# Fitting a Helical Binder to a Greasy, Acidic Surface

How can a binder cover exposed hydrophobic side chains without stranding the charged groups beside them? That is the problem at this site on a bacterial polymerase beta nucleotidyltransferase domain-containing protein, where leucines and tyrosines lie among aspartates. All structures and binding outcomes here come from computer prediction rather than experiment.

Target sequence: MPNKEPSATLKFGLKATTIDKIISVLVQYPEVESAIVYGSRAKGNYRPGSDIDLTLTGSELAYNTLLRIDTKIDDLLLPYLFDISLLRQISNPDVVDHIRRIGIPLYEKALYEEQSKKGQSGNPAQTLLTDKVST

Starting minibinder, 77 residues: GPEEERKTRIQLEALRIFKAVKEEARKTFFAEVIREAEEGVDISEEERSRKFMEAKVPYAAFMHPVLRILEAIMAAN

Each step mutates the best binder so far, called the reference. Residues belong to the binder unless assigned to the target.

## The two helices at the interface

Q: On helix 1, Lys19 hydrogen-bonds to the backbone of target Ile84, and Lys22 forms salt bridges with target Asp70 and Asp74. Would p.Lys19Val with p.Lys22Ile change binding?

A: Yes, predicted binding is far weaker. The binder cannot be placed reliably, perhaps because hydrocarbon side chains cannot replace those polar bonds.

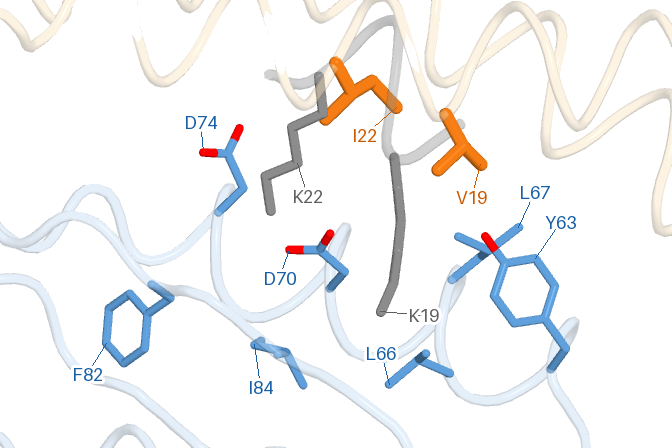
Mutations p.Lys19Val and p.Lys22Ile (old side chains gray, new orange) near target Asp70, Asp74 and Ile84 (blue). Here and below, any dashes link polar atoms that lie close in one sampled model; only those that persist from model to model count as bonds in the text.

Q: On helix 2, His64 grazes target Asp75, and Leu67 rests against target Leu67 and Thr71. How do p.His64Arg and p.Leu67Glu affect the bound state?

A: The modelled complex is stabilised, and this becomes the reference. Arg64 finds no lasting partner, while Glu67 touches target Thr71 but sits near the like-charged target Asp74. These contacts do not explain the gain.

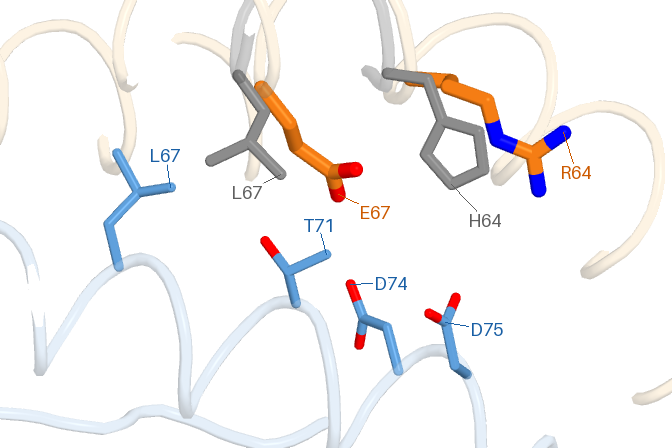
Mutations p.His64Arg and p.Leu67Glu with target Thr71, Asp74 and Asp75.

Q: Leu15 on helix 1 touches target Tyr63 and Leu66, while Met74 on helix 2 touches target Tyr63, Asn64 and Leu67. What is the outcome of p.Leu15Met with p.Met74Ser?

A: Greatly impaired binding is predicted. Met15 keeps both partners, but Ser74 reaches only target Asn64. Lost hydrophobic cover at position 74 is a plausible cause, though neither mutation is tested alone.

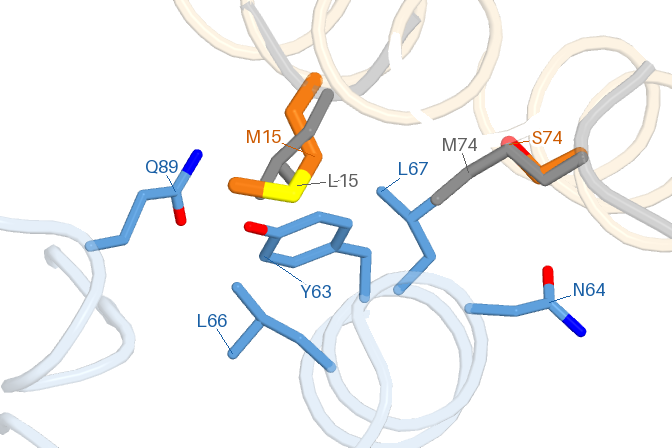
Mutations p.Leu15Met and p.Met74Ser with target Tyr63, Asn64, Leu66 and Leu67.

## The target's loops and aspartates

Q: Arg48 on helix 2 leans on target Pro48. Would p.Arg48Trp make a difference?

A: Yes, binding is expected to weaken. Tryptophan still meets the proline, but Leu12 loses target Gln89 and Glu38 loses a backbone hydrogen bond with target Arg47. The bulky ring may shift how the binder sits.

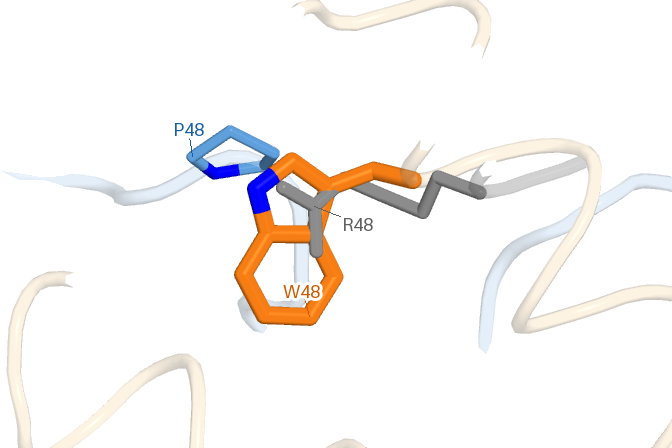
Mutation p.Arg48Trp beside target Pro48.

Q: On helix 1, Phe18 covers target Leu67 and Asp70. Arg26 pairs with target Asp51, touches target Leu81 and bonds to the backbone of target Phe82. How do p.Phe18Lys and p.Arg26Phe affect the complex?

A: It is strongly destabilised in the prediction, leaving no trustworthy arrangement to inspect. Putting a charge against the target's leucine may be costly, but the two effects cannot be separated.

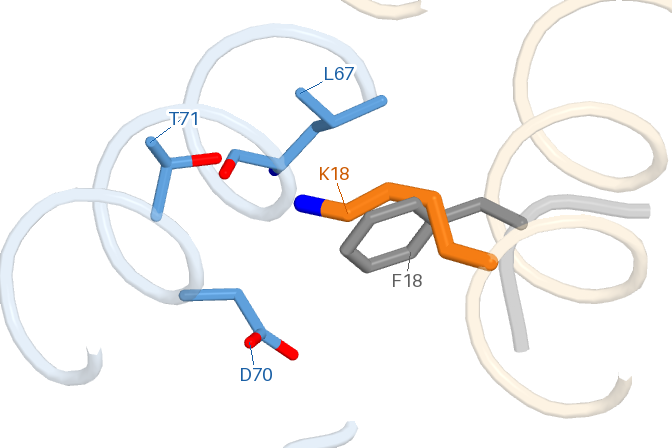
Mutation p.Phe18Lys, overlaid on the earlier design's pose, with target Leu67, Asp70 and Thr71.

Q: Lys22 bridges target Asp70 and Asp74. What follows from p.Lys22Trp alone?

A: Predicted binding is severely impaired, and the binder's placement becomes uncertain. A large neutral ring probably cannot stand in for a flexible cation between two carboxylates.

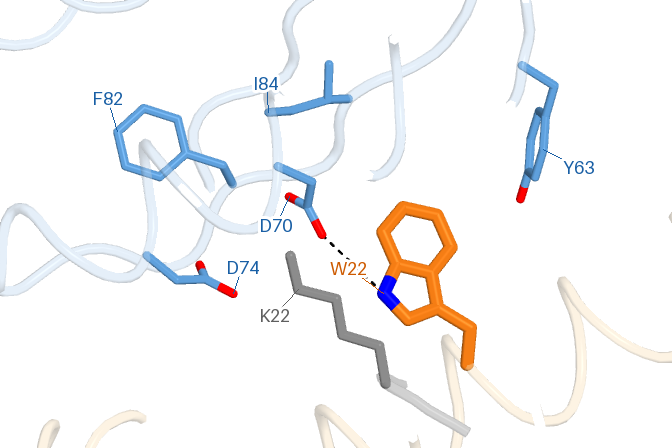
Mutation p.Lys22Trp with target Asp70 and Asp74.

Q: Lys19 bonds to the backbone of target Ile84, while Arg35, further along helix 1, has no regular partner. Would p.Lys19Gln with p.Arg35Glu alter binding?

A: No, computed binding is essentially the same, and the reference stays. Gln19 only brushes target Leu66, Ile84 and Gln89, and Glu35 remains unengaged. The Lys19 bond seems dispensable, which points toward Lys22 as the costlier loss in the first step.

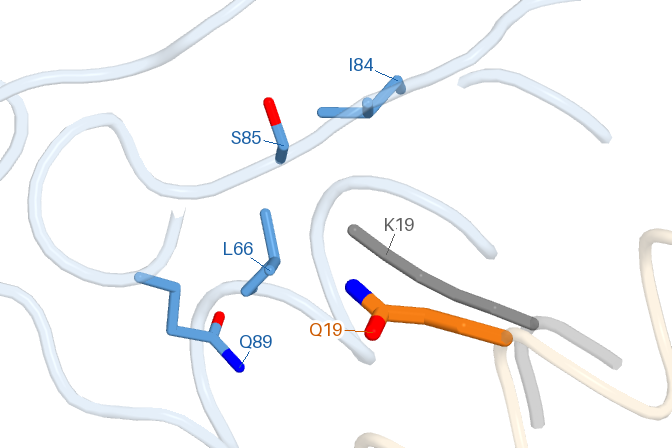
Mutation p.Lys19Gln with target Leu66, Ile84 and Gln89.

## The hydrophobic patch and its neighbours

Q: Leu15 lies against target Tyr63 and Leu66. How does p.Leu15Phe affect the bound state?

A: Its predicted stability is about the same, so leucine stays. The ring also reaches target Leu67, but Leu12 loses target Gln89, possibly offsetting the extra packing.

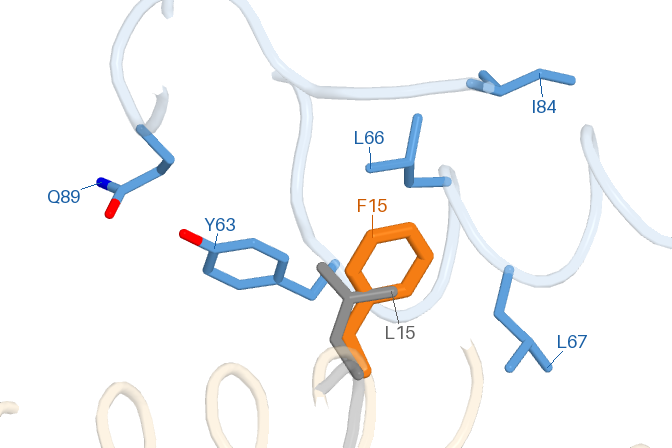
Mutation p.Leu15Phe with target Tyr63, Leu66 and Leu67.

Q: On helix 2, Tyr59 hydrogen-bonds to target Asp74, and Met74 covers target Tyr63, Asn64 and Leu67. What results from p.Tyr59Arg with p.Met74Phe?

A: Impaired binding is predicted. Phe74 keeps the same neighbours, and Arg59 forms a salt bridge to target Asp74 while Lys22 loses its own. The cations may compete, although the phenylalanine could also contribute.

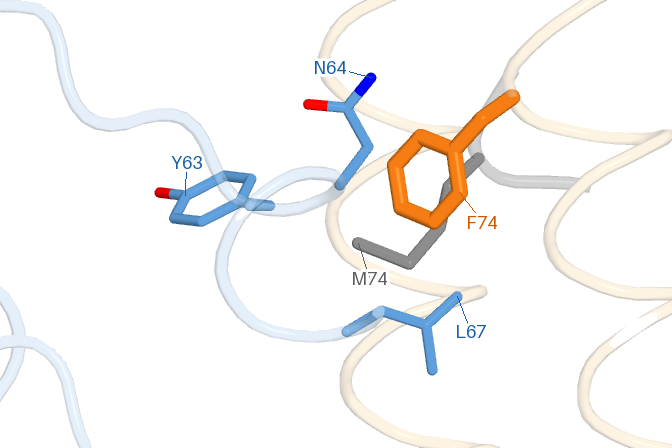
Mutation p.Met74Phe with target Tyr63, Asn64 and Leu67.

Q: Arg26 engages target Asp51, Leu81 and Phe82, while Leu70 on helix 2 skims target Leu67. Would p.Arg26Met with p.Leu70His change binding?

A: Yes, modelled binding is much weaker, with no dependable docking geometry. Removing arginine's polar bonds, placing polar histidine beside a leucine, or both could be responsible.

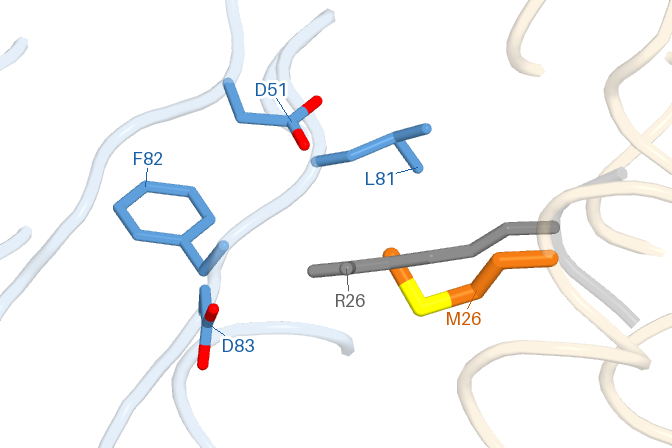
Mutation p.Arg26Met with target Asp51, Leu81 and Phe82.

Q: On helix 1, Leu12 touches target Tyr63 and Gln89, and Leu15 touches target Tyr63 and Leu66. How does the complex respond to p.Leu12Lys with p.Leu15Glu?

A: It is predicted to be destabilised. Lys12 disengages, Glu15 retains only target Tyr63, and Lys22 loses its bridge to target Asp74. Charged groups probably make poor cover for this greasy patch.

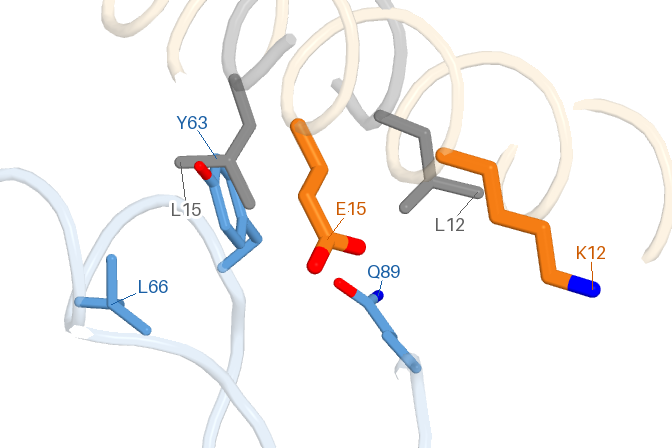
Mutations p.Leu12Lys and p.Leu15Glu with target Tyr63, Leu66 and Gln89.

Q: The reference still has Leu15 against target Tyr63 and Leu66. What is the outcome of p.Leu15Trp?

A: Predicted binding improves, and this becomes the reference. Trp15 keeps both partners and adds target Leu67, while Arg64 gains a salt bridge to target Asp75. Phenylalanine reaches the same residues without benefit, so tryptophan's broader ring may cover them more fully.

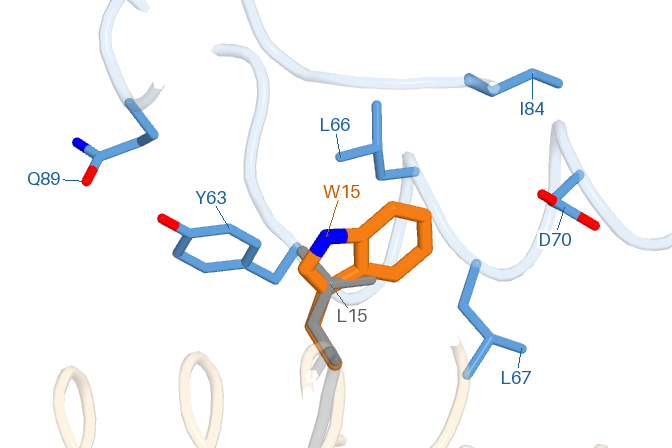
Mutation p.Leu15Trp with target Tyr63, Leu66 and Leu67.

## The acidic centre and its flanks

Q: Lys22 again pairs with target Asp70 and Asp74. Would p.Lys22Arg bind any differently?

A: Yes, more weakly, according to the prediction. Arg22 bridges only target Asp70, and Lys19 loses its backbone bond. Since the charge is preserved, lysine's compact tip seems to fit better than arginine's wide, flat one.

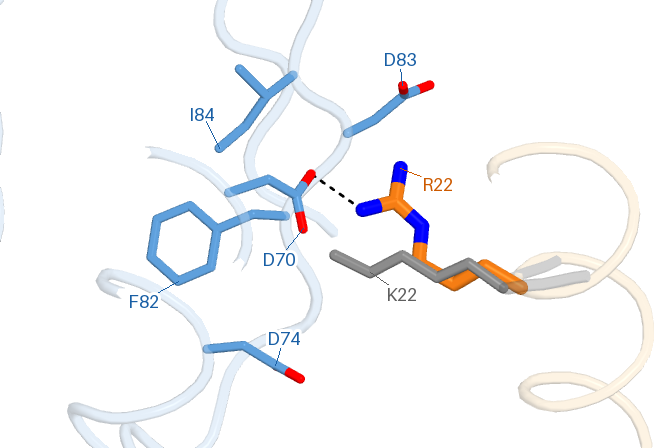
Mutation p.Lys22Arg with target Asp70, Asp74 and Ile84.

Q: Arg26 pairs with target Asp51 and lies on target Leu81, while Ser49 on helix 2 just reaches target Pro79. How do p.Arg26Ile and p.Ser49His affect the bound state?

A: Its computed stability is essentially unaltered, and neither mutation is kept. Ile26 gives up the salt bridge but retains target Leu81, and His49 settles against the proline. Either the bridge matters little or the added packing compensates.

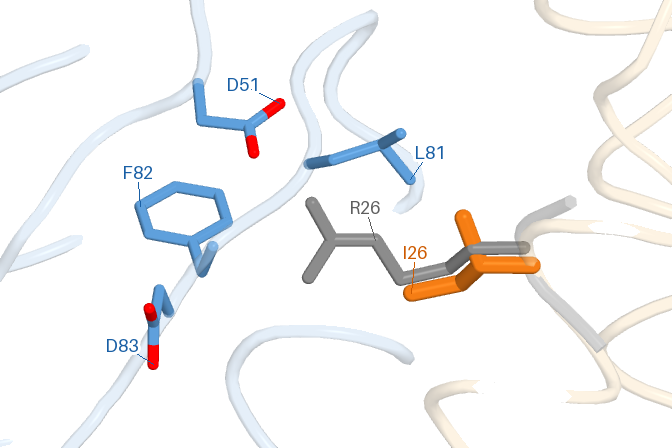
Mutation p.Arg26Ile with target Asp51 and Leu81.

Q: Ser49 grazes target Pro79, and Glu67 touches target Thr71 close to target Asp74. What comes of p.Ser49His with p.Glu67Leu?

A: Impaired binding is predicted. His49 meets the proline, and Leu67 contacts target Leu67 and Thr71 with the like-charge pairing gone. These contacts look favourable and leave the decline unexplained.

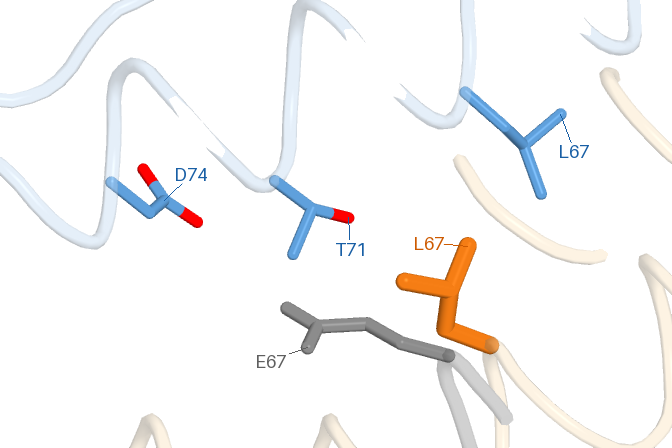
Mutation p.Glu67Leu with target Leu67, Thr71 and Asp74.

Q: Pro65 on helix 2 has no persistent target contact, and Glu67 still sits by target Thr71 and Asp74. Would p.Pro65Glu with p.Glu67Leu change binding?

A: Yes, predicted binding is stronger, and both are kept. Glu65 has no steady partner either, but Leu67 contacts target Leu67, Arg68 and Thr71. Trp15, Val57 and Ala60 gain target Ile84, Leu77 and Asp74, respectively. Because the same leucine fares worse alongside His49 and Pro65, removing the proline may let the helix seat more closely.

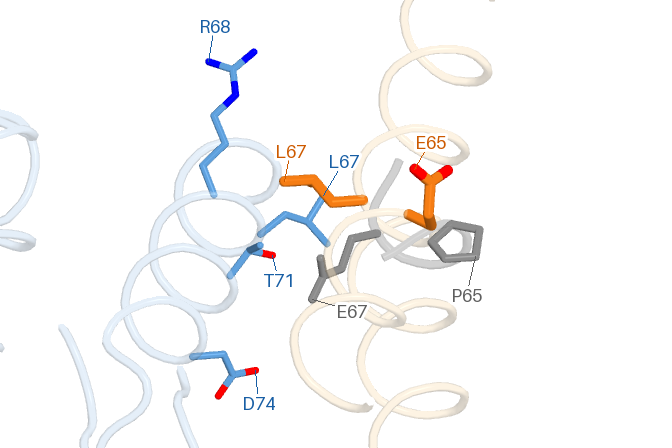
Mutations p.Pro65Glu and p.Glu67Leu with target Leu67, Arg68, Thr71 and Asp74.

## The interface as a whole

That variant is the best overall, with predicted binding far better than the start. It carries p.Leu15Trp, p.His64Arg and p.Pro65Glu, with leucine restored at position 67.

Final sequence: GPEEERKTRIQLEAWRIFKAVKEEARKTFFAEVIREAEEGVDISEEERSRKFMEAKVPYAAFMREVLRILEAIMAAN

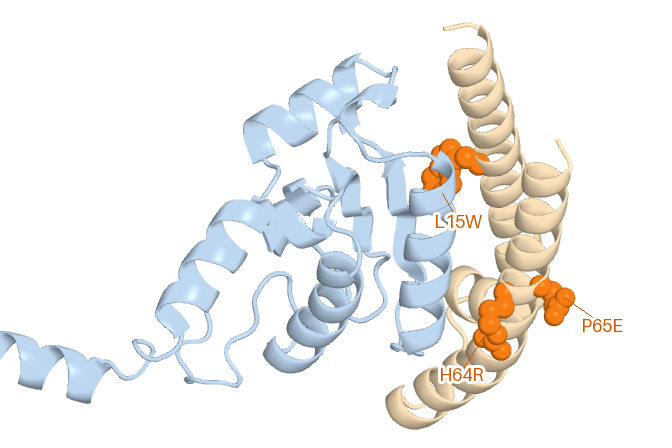
The final complex, with the target pale blue, the binder pale orange and side chains that differ from the start as orange spheres.

The predictions favour broad hydrophobic cover over target Tyr63, Leu66 and Leu67, supplied by Trp15 with Leu12, Phe18, Leu67 and Met74 around it. At position 22 they favour lysine specifically, bridging target Asp70 and Asp74. In the best model, Phe30, Phe52 and Met53 cover the target loop from Leu77 to Leu81, while Arg26, Arg64 and Glu71 pair with target Asp51, Asp75 and Arg68, respectively.

The predictions argue against replacing Lys22, even with arginine, and against tryptophan at position 48. Less directly, paired mutations suggest avoiding charged or small polar residues at positions 12, 15, 18 and 74, a competing cation at position 59, and proline within helix 2.